Student: A cysteine sits on a helix at this site on GDP-mannose pyrophosphatase from Vibrio, and a two-helix minibinder is modelled against it.

The target is: MKSEVVSEHKVSGGFLSVFSLSLKTPKINDVGHIVQTREVVRQSNSVFVLPYDPKSGDFLAVLQHRAGAIDEESTLVIEPVAGRIDKDLTPSSIAVAELEEEAGLKCEVCDLVYLGDMLLSPGASTEKGSFYLMPCDLSDIQSETKHGLEEEGEDILLLKLNLNSDEYGYLPSLPLGFLTSQAKIRV

The starting binder is: SERRDMRLRNALQNLYMDSLWKLRKIRENAEAGDDERARYLARGFPKMTEEYAELIERTLRED

Co-folded model of the target and the binder:
Amino acid sequence: MKSEVVSEHKVSGGFLSVFSLSLKTPKINDVGHIVQTREVVRQSNSVFVLPYDPKSGDFLAVLQHRAGAIDEESTLVIEPVAGRIDKDLTPSSIAVAELEEEAGLKCEVCDLVYLGDMLLSPGASTEKGSFYLMPCDLSDIQSETKHGLEEEGEDILLLKLNLNSDEYGYLPSLPLGFLTSQAKIRV
Amino acid sequence: SERRDMRLRNALQNLYMDSLWKLRKIRENAEAGDDERARYLARGFPKMTEEYAELIERTLRED
């Protein structure tokens, strides 16, 4: 059961690719269709990965400014290591690459525990996330180290936090909440 | 070992999921009429599976 795109056109002029869709949508558990107009952001899918230490309960997260938090007390958000799938690399290869780039961790795809794919905000966006855990030894990792590529405008602070903490001082993203919950049941 | 068994399970699962991802990308490009890109993606499949095979063999030799 799937909506049919009757027509579409791009309505954005900036960085985001926003489309107005004219849809013919079958009714759920009923005969017939409804006709709808909906705006959607079309964007690359993403990979999200949480390195965590099953012995200590420590995990690594990144702190960075996000425009999506502009209406909150702070634009800083705590998130997992993440990357966009905007090349012809597989999701697990992107997870490995982003762990090195954002957290300074070297690993192999066999270190990654795949948790599934999820839509992030389907009321407004096409974005789907692929989710991973990476159990590892974090005993020698220092908190509050700077990462990211300055020439690309990135400013990322790496934080070492603990799964038993109830608060982080900043709002977490939904991917972080999902991944920390999944790590916690495995400790 | 328990670590070796976990790493083997992860390699197999991730090979499976990465393979499905690549096959879907090939299909999507072919259905959109971009045969050149579909063929390019298909040519990358043997390299990916060879890398996974080497990883699986090495993992099987771990304690």

Tutor: That cysteine is C110. Every structure and outcome here comes from computation, not laboratory measurement. Residues we number 85 or higher are the target's, and the rest are the binder's. Each variant is compared with the template, the best design so far.

Student: On the first helix, M6 grazes P135, A11 grazes C110, and R24 lies near the like-charged K128. Say we engineer in M6E+A11P+R24Q. Gain, loss, or no real change?

Tutor: A large predicted loss, with no dependable placement on the target. Proline may disrupt the helix, outweighing any relief from repulsion.

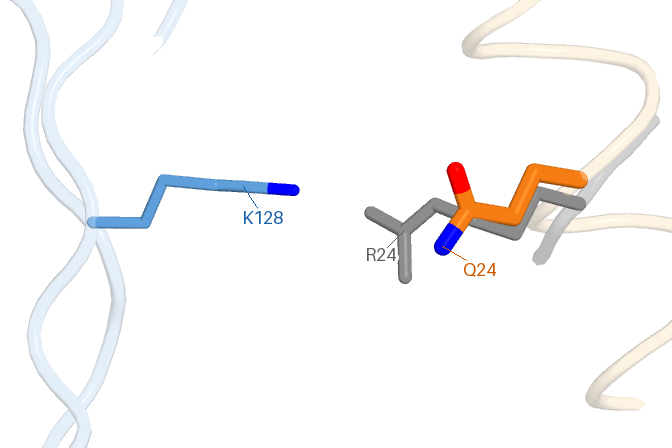
R24Q beside K128, with the old side chain gray, the new one orange and target residues blue. Here and below, any dashes link polar atoms that lie close in one sampled model; the text goes by what most predictions agree on, which may be fewer bonds.

Student: D18 hydrogen-bonds to T90 and S92, while second-helix Y40 and M48 brush D88 and T90, respectively. Can D18G+Y40S+M48G be regarded as beneficial?

Tutor: No, it is predicted to be very detrimental, and its position is uncertain. Glycine cannot make D18's side-chain bonds, and two glycines may loosen the helices.

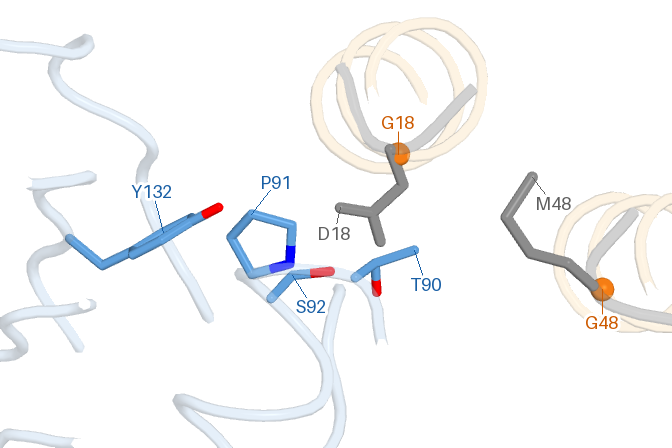
D18G+M48G near T90, P91 and S92.

Student: N14 hydrogen-bonds to the backbone of V109 and L112. Rate N14D+D18Y, which also replaces the partner of T90 and S92, for affinity.

Tutor: Strongly negative, most likely; no convincing complex emerges. Aspartate lacks asparagine's hydrogen-bond donor, and tyrosine may be too bulky at 18.

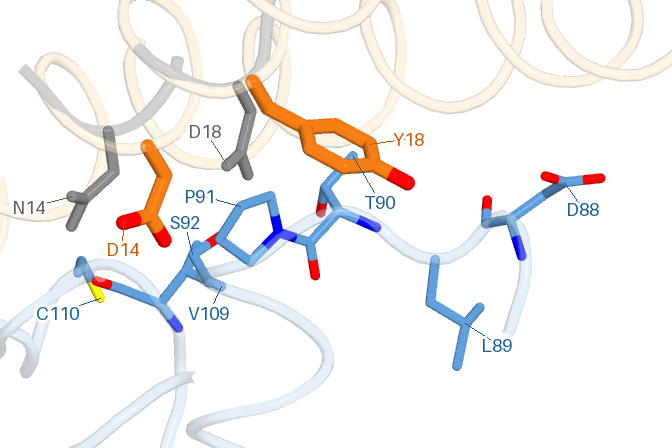
N14D+D18Y laid onto the template's pose near T90, S92 and V109.

Student: N10 bonds to C110's backbone, R37 forms a salt bridge with D88, and L55 rests on C110. Does N10L+R37D+L55I reduce binding?

Tutor: Yes, sharply, in the prediction. L10 and I55 still pack, but the hydrogen bond and salt bridge vanish, and L41 leaves D88. Either polar loss could matter.

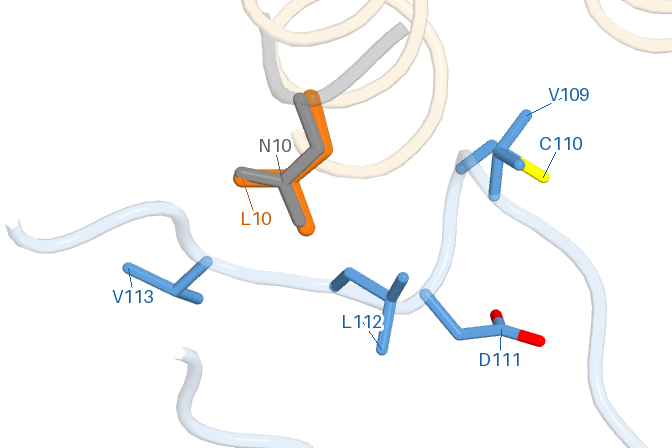
N10L against C110, L112 and V113.

Student: R7 pairs with E108 and D111, K22 skims D88 and T90, and R37 pairs with D88. What would you anticipate from R7I+K22P+R37K?

Tutor: A steep predicted decline, without a reliable pose. Isoleucine cannot form salt bridges, and proline probably distorts the first helix.

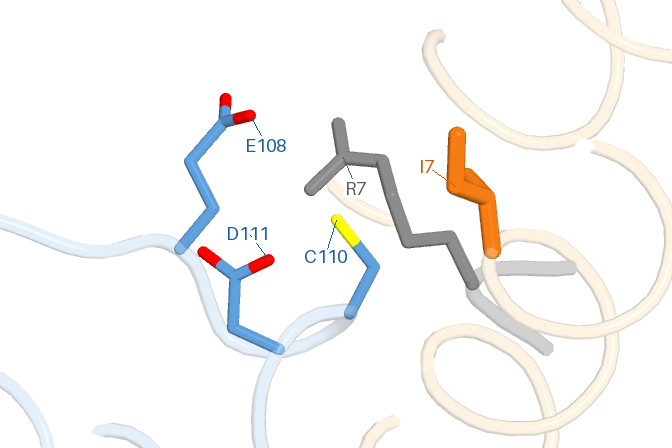
R7I laid onto the template's pose near E108, C110 and D111.

Student: W21 covers I85, L89, T90 and P91, and Y52 hydrogen-bonds to S92. Gain, loss or no change from R7K+W21H+Y52F, which also alters that doubly paired arginine?

Tutor: A predicted loss. K7 drops both salt bridges, H21 reaches only T90 and P91, and F52 loses the S92 bond. Less hydrophobic coverage plausibly contributes.

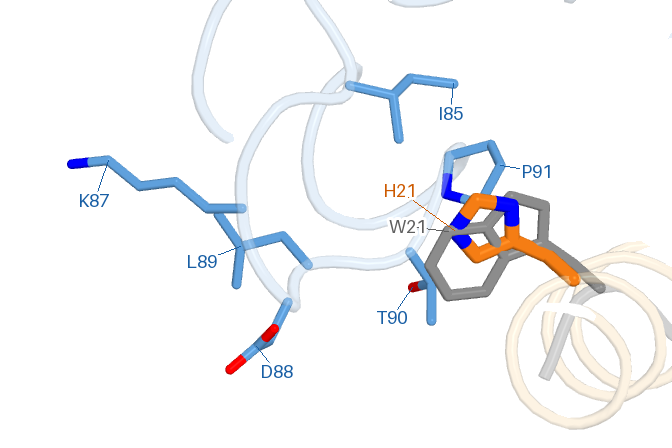
W21H near I85, L89, T90 and P91.

Student: Besides R7 with its acidic partners, there is K25, with no lasting contact, and L41, against D88. Say we build R7K+K25Q+L41F. How does binding change?

Tutor: A predicted gain, making this the template. K7 keeps only C110, and F41 lies against D88. K22 takes over the D88 salt bridge from R37, and M48 settles on T90. That rearrangement may help, and R7's bridges appear dispensable.

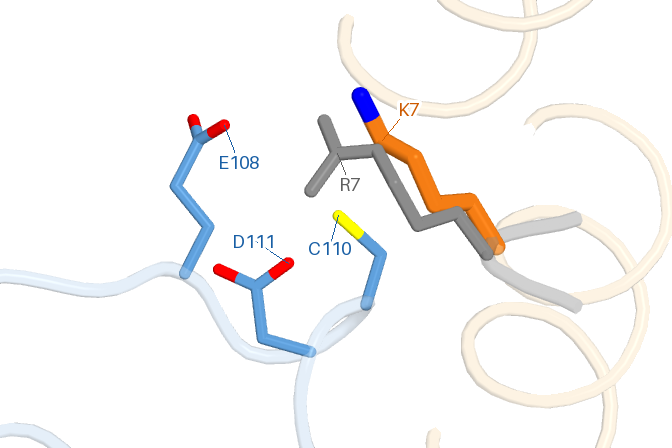
R7K beside E108, C110 and D111.

Student: With N10 bonded to C110, and K22 and F41 both on D88, is N10V+K22R+F41W beneficial?

Tutor: No, it is computed to be highly detrimental, with no trustworthy pose. Valine, like leucine, cannot supply N10's hydrogen bond, though tryptophan's bulk could also be responsible.

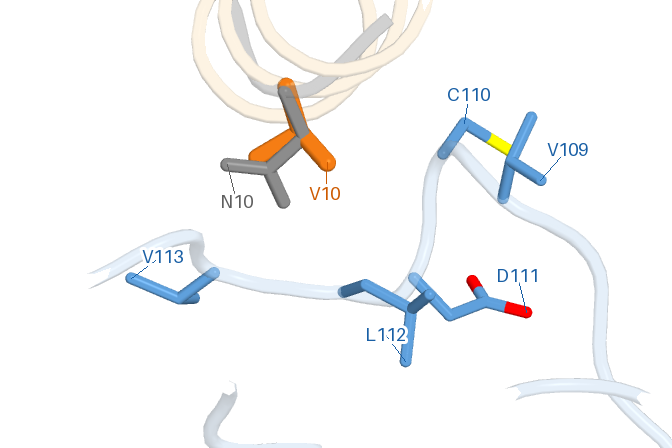
N10V laid onto the template's pose near C110, L112 and V113.

Student: M6 has no steady partner now, Q13 lies on Y114, and K22 pairs with D88. How do you rate M6F+Q13T+K22R?

Tutor: Positive, by prediction, so this becomes the template. T13 and R22 keep those partners, while F6 adds packing on V113 and P135. That hydrophobic contact is a plausible cause, though it is not isolated.

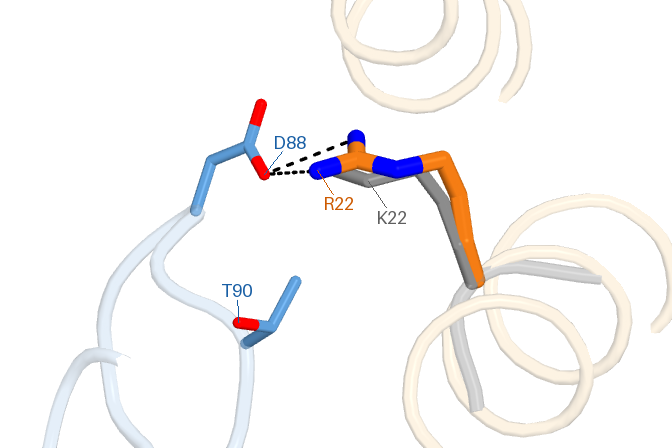
K22R near D88 and T90.

Student: T13 touches Y114, and R22 and F41 meet D88. Does T13V+R22K+F41Y reduce binding?

Tutor: No, predicted binding holds, and the template stays. V13 and Y41 preserve the packing, while K22 trades the salt bridge for contact with T90. These positions seem to tolerate conservative swaps.

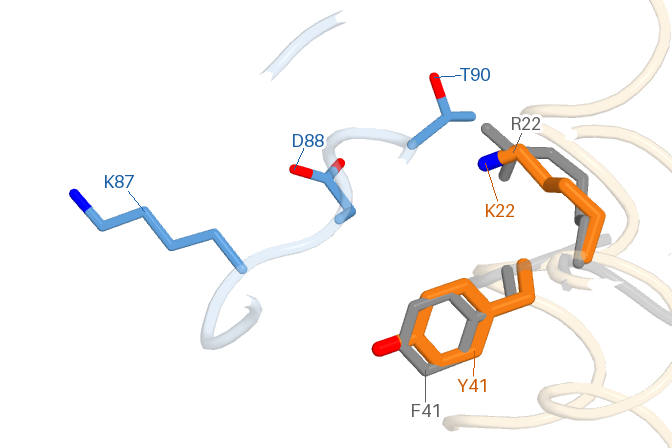
R22K+F41Y near K87, D88 and T90.

Student: K7 leans on C110, F41 on D88 and M48 on T90. What would you expect from K7H+F41Y+M48S?

Tutor: A predicted decline. H7 gains a hydrogen bond to D111 and Y41 stays on D88, but S48 loses T90 and Y52 leaves V109. Shortening 48 may remove useful support.

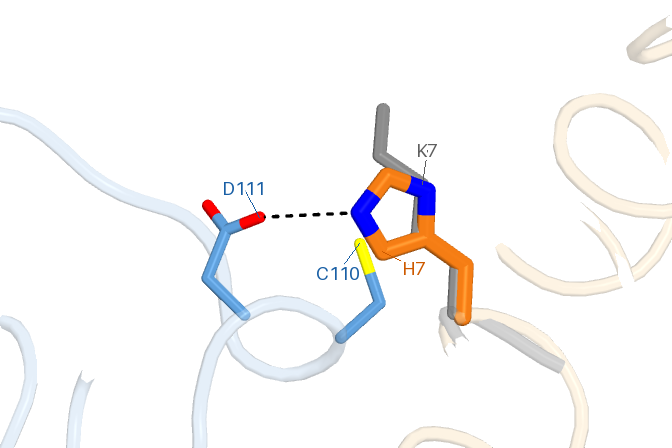
K7H beside C110 and D111.

Student: F6 covers V113 and P135, L55 touches C110, and R58 pairs with E108. Gain, loss or no change from F6I+L55F+R58Q?

Tutor: A large predicted loss, with the docking unresolved. Glutamine gives up the charge pairing, phenylalanine may crowd C110, and isoleucine may reach less far.

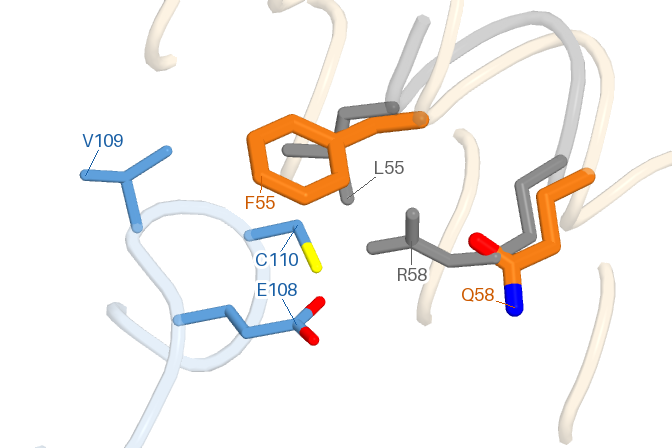
L55F+R58Q near E108, V109 and C110.

Student: M17 rests on Y114, and W21 spans I85, L89, T90 and P91. Say we introduce M17E+W21H. Which way does binding go?

Tutor: Toward a heavy predicted loss, with no credible pose. Both variants containing H21 fare poorly, suggesting that this patch needs the larger ring.

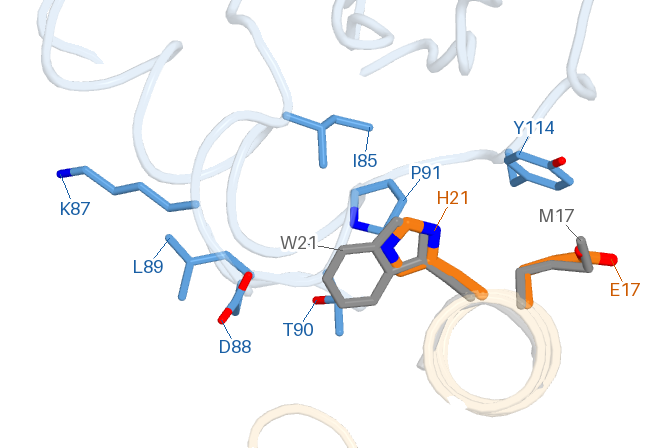
M17E+W21H near Y114, I85, L89 and P91.

Student: G44, on the second helix, only just reaches D88. Is M17E+G44L, again changing Y114's neighbor, beneficial?

Tutor: No, it is modelled as very detrimental. E17 still packs on Y114, but L44 finds no stable partner. R37 and Y40 engage D88 in place of R22, and M48 leaves T90. Leucine's bulk may shift the helices against this loop.

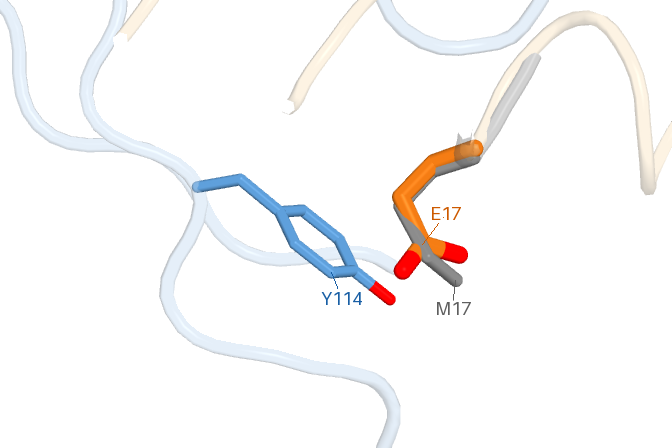
M17E beside Y114.

Student: T59, late in the second helix, makes no regular contact, and M17 is still on Y114. Rate M17E+T59L.

Tutor: Positive, in the prediction, and it becomes the template. L59 packs on C110, K7 forms a salt bridge with D111, and E17 retains Y114. Extra nonpolar cover for the cysteine may explain it. The previous two losses now look more attributable to W21H and G44L, though M17E's own effect remains unknown.

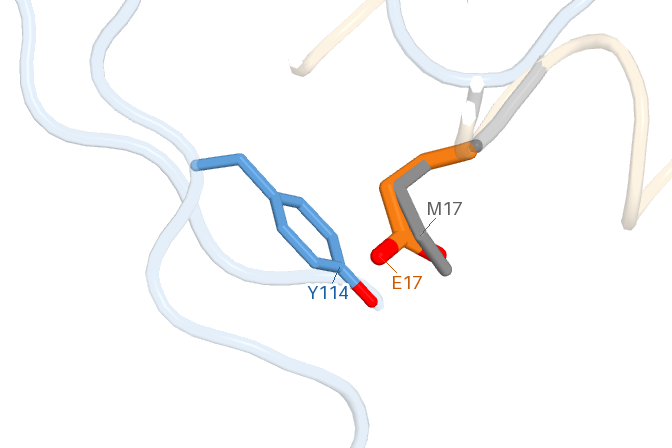
M17E beside Y114.

Student: N10 bonds to C110, E17 lies on Y114, and D18 bonds to T90 and S92. Does N10L+E17K+D18R reduce binding?

Tutor: Yes, severely by prediction, leaving no well-defined complex. Disturbing two hydrogen-bonding positions is a likely cause, although the charge reversal at 17 may contribute.

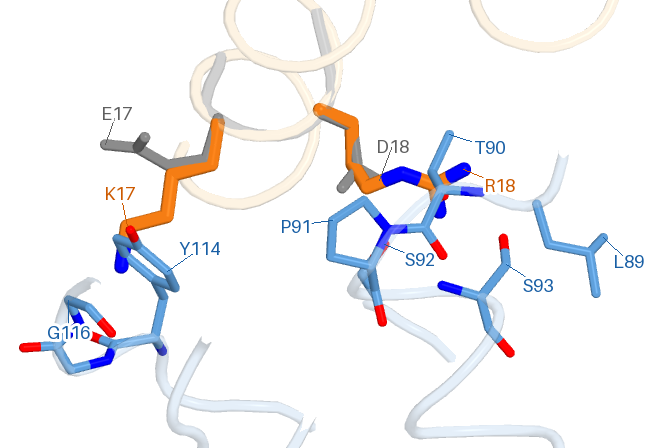
E17K+D18R laid onto the template's pose near T90, S92 and Y114.

Student: Which design comes out best?

Tutor: The one carrying M6F+R7K+Q13T+M17E+K22R+K25Q+L41F+T59L. It is predicted to bind far better than the start, with a confidently modelled interface.

Its sequence is: SERRDFKLRNALTNLYEDSLWRLRQIRENAEAGDDERARYFARGFPKMTEEYAELIERLLRED

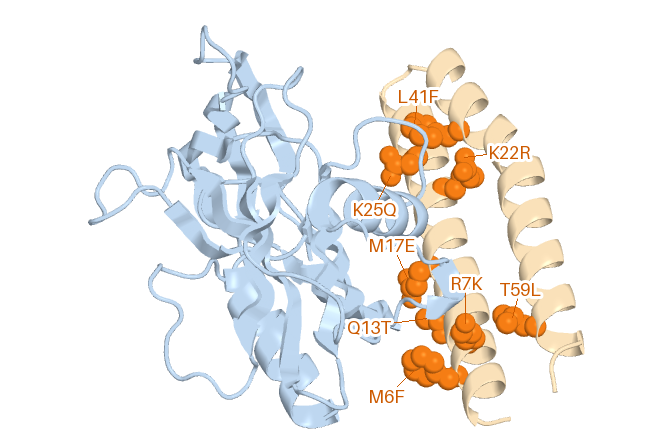
The final complex, with the target pale blue, the binder pale orange and side chains that differ from the start as orange spheres.

Student: What does this target want from a binder?

Tutor: The predictions favor compact hydrogen-bonding side chains at the center: N10 and N14 for the backbone from V109 to L112, and D18 for T90 and S92. Around them they favor nonpolar packing, with W21 over I85, L89 and P91, F6 on V113 and P135, M48 on T90, and L55 and L59 on C110. Y52 adds a bond to S92, while K7, R22 and R58 pair with the acidic D111, D88 and E108.

Positions 13, 17 and 41 look more permissive, provided they still pack. The predictions argue against prolines in the first helix, bulk at 44, smaller residues at 21 or 48, and replacing N10, N14 or D18. Because the swaps come in groups, each of these preferences is an inference.